# Fitting a nanobody to a helix and a strand

How does a protein grip a surface that mixes exposed hydrophobic side chains, a carboxylate and the backbone of a strand? The first call for nonpolar cover, while the others need hydrogen-bond partners to replace the water they lose. That was the problem posed by this site on an antibiotic biosynthesis monooxygenase from Gammaproteobacteria. Every structure and outcome here was computed rather than measured, and real binding may differ.

Our target: MIYVTAELQIKPEVDLIQAKQQIQTFCSDMESEVGCVQATATYDVEDERRVILWERYQDQAAIEAHFAMPHTQAFIALGLTELVKATNSRF

Our starting nanobody: QVQLQESGGGLVQPGGSLRLSCAASGDFDRVNIVGWYRQAPGHQRELVAVKTRHGFTYYTESVKGRFTISRDNARKMVYLQMNSLKPEDTAVYYCNAIRIDFSGGTMEPYFYWGQGTQVTVSS

Computed backbone of the complex, before any changes:
């Protein structure tokens, strides 16, 4: 099991309500992936444009499959956010 | 760094076949994911096929059973075999590669694109 925290920054020109809706849809699509156990979006208590995605994957092959998914590429193509940092951990 | 160059496009009649090739240079051995996208005039670029180095594949519904993606690591090549071509397959086809850097307890994806090759299917 690999735990991922992914910090995203919603771009200043992007509508916040629509960005949150798209991020929630993306997390739902992620949980439909065979190897993705969790995808939960949270928003910084002082700046809602700073997003932490809490993700769990069965293994590295599942992370690679996640980046190959059409819903992942579609989300990236929307251009709503920038990836600030993603950190991988395990017990 | 990975550089990608497509070839093998052209004009073909409906029902025909083409094999697209994508020559990679640089750190291709570290590429986790290879894929083919296409873009028709007036349309957004869409995913056609993708393959991970561990064997996961995906094909968009309109090409399932007709197109096959493959990867040859020794030759640093990515291929798209396109059979039973239809006019709707007319587009510029782009080779894509994704390298994911897992070092340092992080996860950083890097995206590489070719310049595209035109496929035209006309009666």

Numbering runs sequentially along each chain. Every mutation was made in the binder, on the best design so far, which we call the baseline.

## Phe56 to Leu and Pro109 to Arg

With Phe56 to Leu in CDR2 and Pro109 to Arg in CDR3, the binder was predicted to bind far less avidly. Phe56 had covered the target's Ala65, Ala68 and Met69; leucine reached only Ala65. Arginine kept proline's contacts with target Phe67 and Leu83, but brought a charge to those nonpolar neighbours. Either change could have hurt.

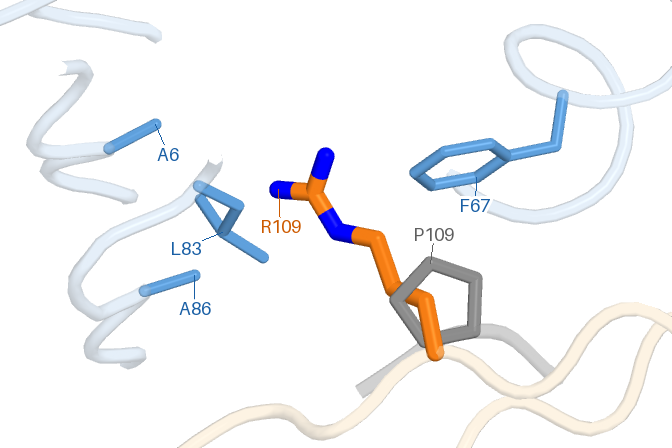
Pro109 to Arg near Phe67 and Leu83, with the old side chain gray, the new one orange and the target's residues blue. Throughout, dashed lines are the polar contacts of just the one model drawn; the text follows the consensus of the predictions, so the two can differ.

## Pro109 to Phe

Modelling Pro109 to Phe alone suggested essentially unchanged binding. The ring also rested on target Phe67 and Leu83. Binder residues 106 and 107 gained contacts while Ile33 and Phe111 lost some, perhaps an even trade. We kept proline.

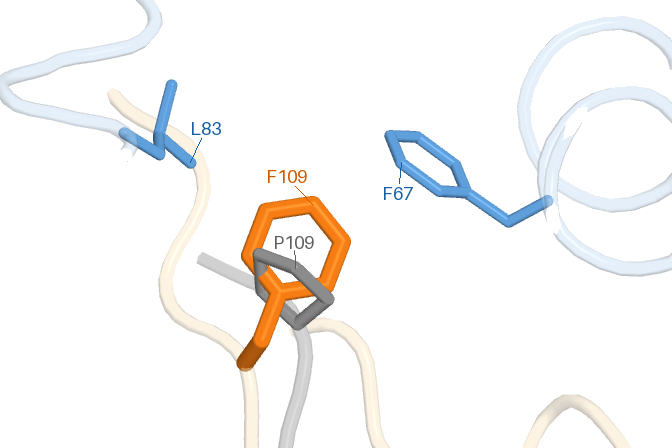
Pro109 to Phe beside target Phe67 and Leu83.

## Asn32 to Tyr and Thr106 to Asp

Next to the baseline, the variant with Asn32 to Tyr in CDR1 and Thr106 to Asp in CDR3 was predicted to bind far worse. Aspartate gained a hydrogen bond to target Thr87. But tyrosine lost asparagine's hydrogen bond to target Glu64, and binder Arg53 lost its salt bridge there, so the carboxylate may have been left short of partners.

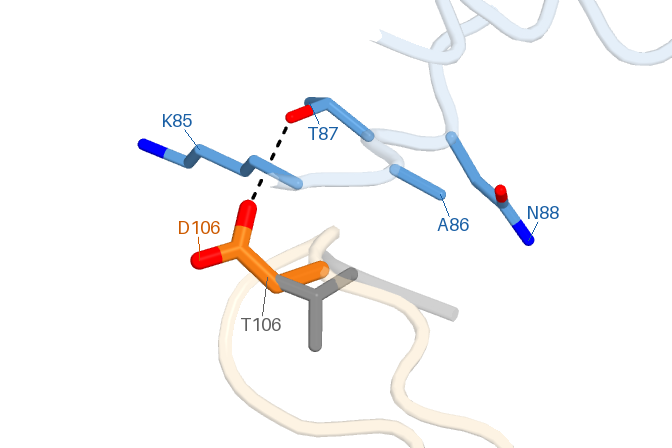
Thr106 to Asp alongside target residues Lys85 through Asn88.

## Val50 to Ile

Applied to CDR2, Val50 to Ile was predicted to be highly detrimental to binding. Both side chains sat against target Ala68. The extra carbon may have crowded the site, though the contacts did not show why.

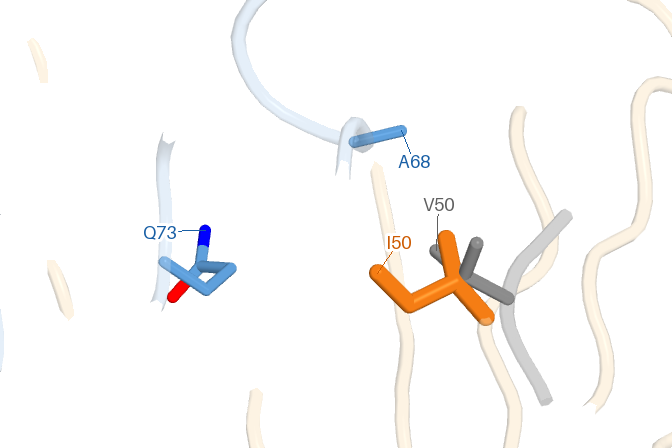
Val50 to Ile near target Ala68 and Gln73.

## Met107 to Ile and Pro109 to Ile

With Met107 to Ile and Pro109 to Ile, the model expected more avid binding. Residue 107 kept its backbone hydrogen bond to target Ala86, while its side chain traded Ile63 and Phe67 on the helix for Val4 and Asn88 on the strands. Ile109 held Phe67 but released Leu83. Isoleucine favors an extended backbone, which may have suited pairing with a strand. Both mutations entered the baseline, with the credit undivided.

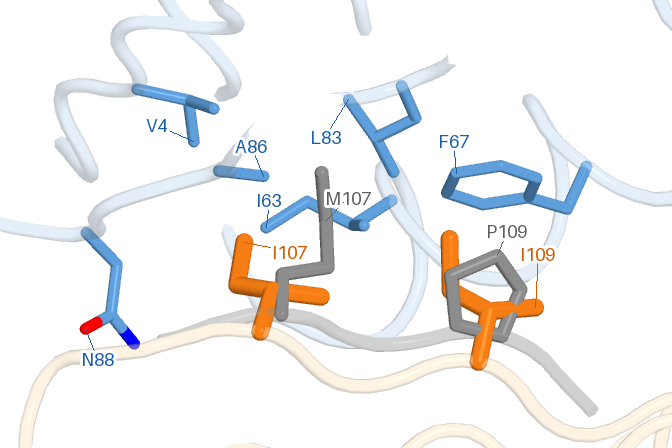
Met107 to Ile and Pro109 to Ile among target Val4, Ile63, Phe67, Leu83, Ala86 and Asn88.

## Ile107 to Phe

Modelling Ile107 to Phe suggested poorer binding. The ring kept isoleucine's contacts and added target Thr87, and binder Thr106 settled against target Lys85. More contact evidently did not mean a better fit; perhaps the compact, branched shape suited this spot. Isoleucine stayed.

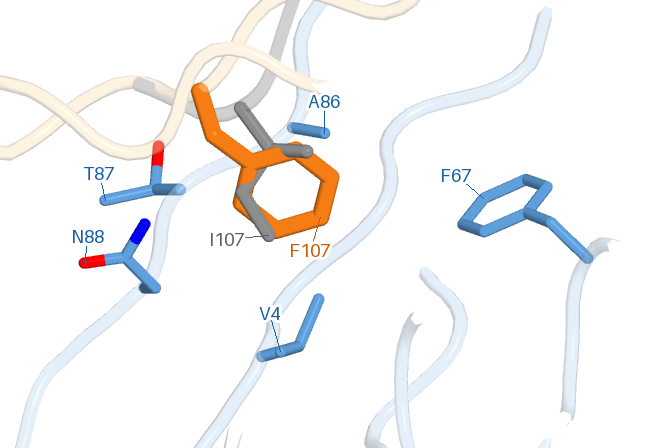
Ile107 to Phe near target Val4, Ala86, Thr87 and Asn88.

## Phe102 to Val and Gly105 to His

Against the baseline, the CDR3 variant with Phe102 to Val and Gly105 to His had weaker predicted binding. Valine still touched target Gln60 and Ile63, but lost Glu64. The backbone bond from residue 105 to target Asn88 survived, and binder residues 102 and 104 added bonds to Asn88. These apparently did not repay the loss of the ring, of glycine's flexibility, or of both.

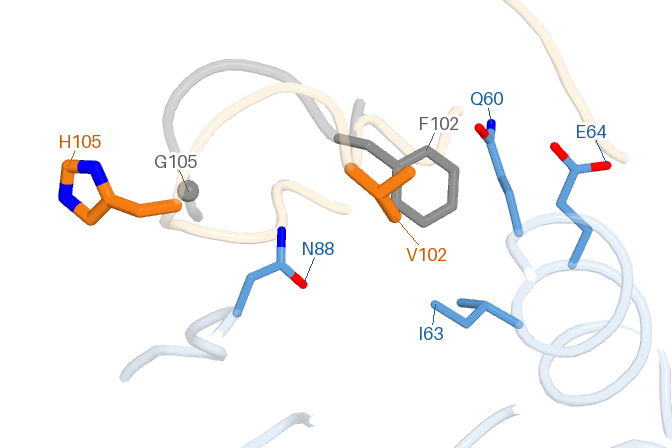
Phe102 to Val and Gly105 to His near target Gln60, Ile63, Glu64 and Asn88.

## Tyr58 to Asn and Ile100 to Arg

Together, Tyr58 to Asn in CDR2 and Ile100 to Arg in CDR3 were predicted to harm binding severely. Tyrosine had lain against target Pro70, and isoleucine against Glu64 and Phe67. The model could not place this variant reliably, so we could only suspect the loss of nonpolar cover.

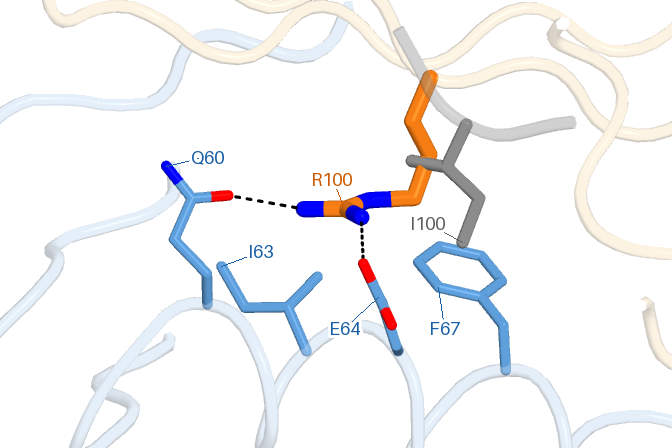
Ile100 to Arg near target Ile63, Glu64 and Phe67.

## Thr52 to Ile and Ile98 to Asn

With Thr52 to Ile in CDR2 and Ile98 to Asn in CDR3, predicted avidity fell sharply. Threonine had grazed the helix; isoleucine pressed on target Glu64 and Ala65, and binder Phe56 lost target Ala68. The added bulk may have displaced that ring. Residue 98 remained at the fringe of Phe67 and Gln73, but could also have contributed.

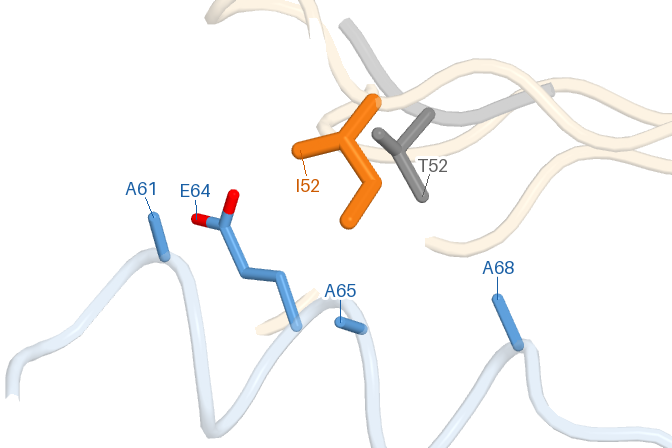
Thr52 to Ile beside target Glu64, Ala65 and Ala68.

## His54 to Gly and Phe111 to Tyr

Modelling His54 to Gly in CDR2 with Phe111 to Tyr in CDR3 suggested better binding. Glycine gave up histidine's packing on target Ala61 and its hydrogen bond to Glu64, while tyrosine only brushed target Ile76, where phenylalanine had rested. These losses did not explain the gain, although glycine might have relaxed the loop. We carried both forward.

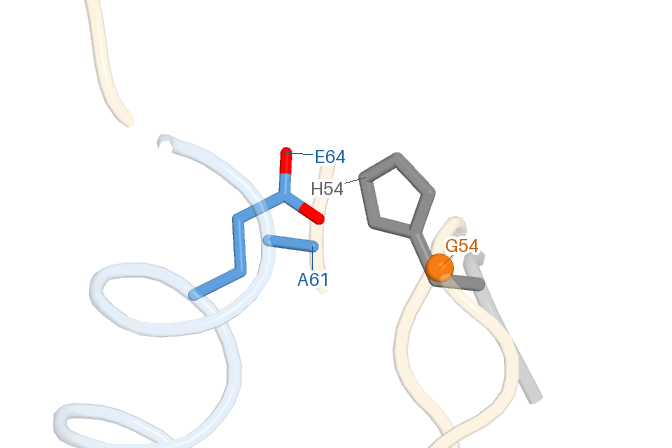
His54 to Gly near target Ala61 and Glu64.

## Ile98 to Lys and Thr106 to Ile

Next to the new baseline, the variant with Ile98 to Lys and Thr106 to Ile was expected to bind far worse. The binder docked differently: residue 106 lost target Lys85, and residue 98 drifted from Phe67 and Gln73 toward Ile76 and Ala77. With the whole pose changed, neither mutation could be singled out.

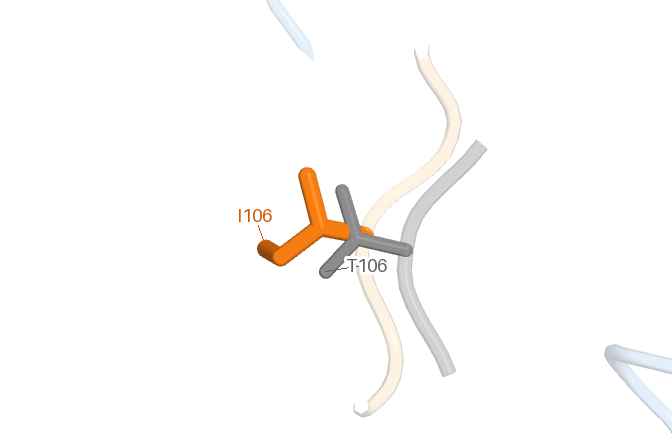
Thr106 to Ile, with the old binder laid onto the new pose and no target residue close enough to draw.

## Ile100 to Leu

Ile100 to Leu was predicted to be about neutral for binding. Leucine met the same target residues, Glu64 and Phe67, suggesting that either branching pattern could supply the nonpolar surface. We retained isoleucine.

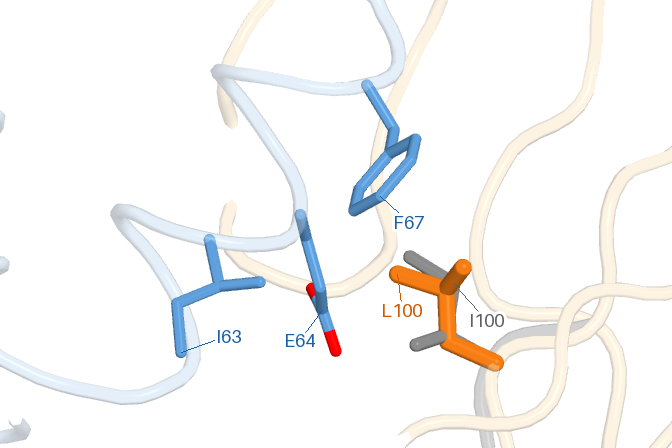
Ile100 to Leu beside target Ile63, Glu64 and Phe67.

## Val50 to Asp

With Val50 to Asp, the binder was expected to bind more avidly. Aspartate, like valine, lay against target Ala68, and binder Ile33 lost touch with target Glu64. No new hydrogen bond or salt bridge to the target accounted for the benefit. Aspartate joined the baseline.

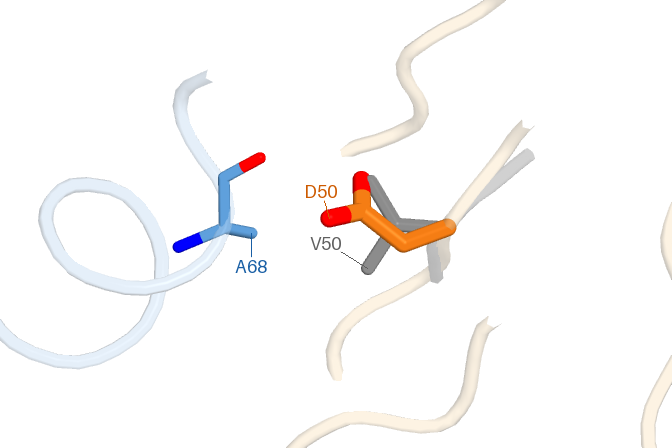
Val50 to Asp beside target Ala68.

## Asp50 to Ala and Tyr111 to His

Modelling Asp50 to Ala with Tyr111 to His suggested much poorer binding. Alanine scarcely reached target Ala68, and histidine lost tyrosine's light touch on Phe67 and Ile76, brushing only Gln73. Both side chains had shrunk, and either may have left a gap.

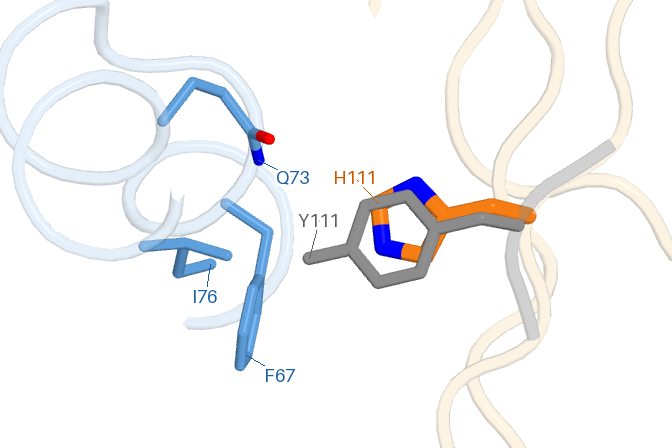
Tyr111 to His near target Phe67, Gln73 and Ile76.

## Phe102 to Ser and Ile109 to Lys

Compared with the baseline, Phe102 to Ser with Ile109 to Lys gave far worse predicted binding. No trustworthy pose emerged. Phenylalanine had covered target Gln60 and Ile63, and isoleucine had covered Phe67, so polar replacements plausibly removed important hydrophobic support.

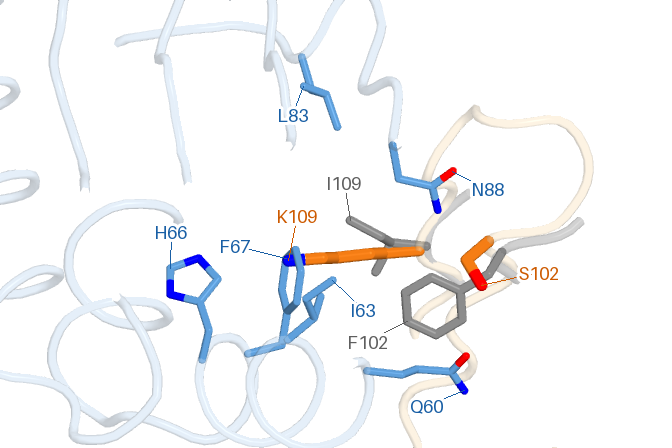
Phe102 to Ser and Ile109 to Lys, laid onto the earlier design's pose, near target Gln60, Ile63, Phe67 and Leu83.

## Phe56 to His and Gly105 to Asn

Applied together, Phe56 to His and Gly105 to Asn were predicted to be detrimental to binding. Histidine left target Ala65 and Ala68 and only skimmed Met69, while binder Thr52 lost target Glu64. Asparagine preserved the backbone bond to target Asn88. The lost packing was the visible suspect, though replacing glycine may also have cost something.

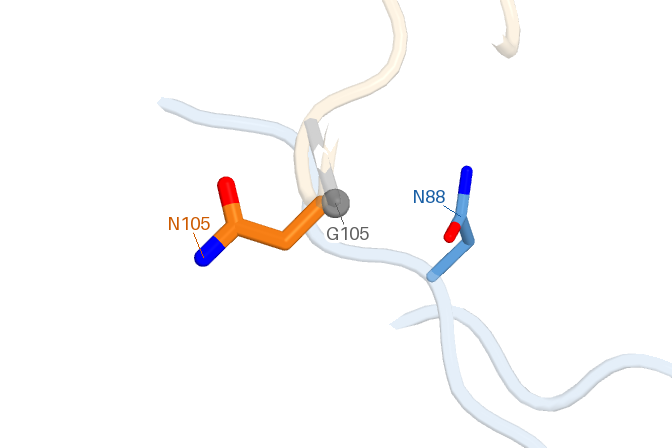
Gly105 to Asn beside target Asn88.

## What this target wants

The best design carried Val50 to Asp, His54 to Gly, Met107 to Ile, Pro109 to Ile and Phe111 to Tyr. Its predicted binding far exceeded that of the starting nanobody, and its interface was modelled with confidence.

Its sequence: QVQLQESGGGLVQPGGSLRLSCAASGDFDRVNIVGWYRQAPGHQRELVADKTRGGFTYYTESVKGRFTISRDNARKMVYLQMNSLKPEDTAVYYCNAIRIDFSGGTIEIYYYWGQGTQVTVSS

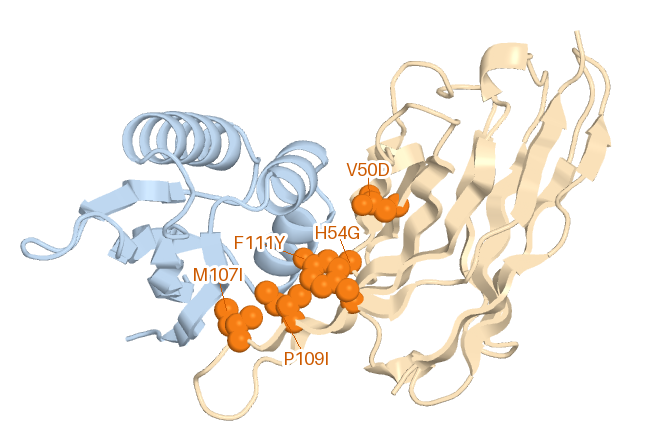
The whole final complex, with the target pale blue, the binder pale orange and the side chains that differ from the start as orange spheres.

The predictions favored nonpolar cover along the target's helical face. Binder Phe56 lay over Ala65, Ala68 and Met69, Phe102 over Gln60 and Ile63, and Leu47 and Tyr58 over Pro70. Target Phe67 was surrounded by binder Ile33, Ile109 and Ile100, where leucine served equally well.

They also favored selected polar contacts: binder Asn32 bonding to target Glu64, and the backbones of binder Gly105 and Ile107 bonding to target Asn88 and Ala86. Isoleucine outperformed phenylalanine at 107. Position 50 preferred aspartate to valine or isoleucine for reasons that stayed unclear, and Gly54 and Tyr111 were favored as a pair.

The predictions argued against shrinking the rings at 56, 58, 102 and 111, putting positive charges at 98, 100 or 109, and adding bulk at 32, 52 or 105, although all those warnings came from paired mutations. Throughout, an added contact was no guarantee of better predicted binding.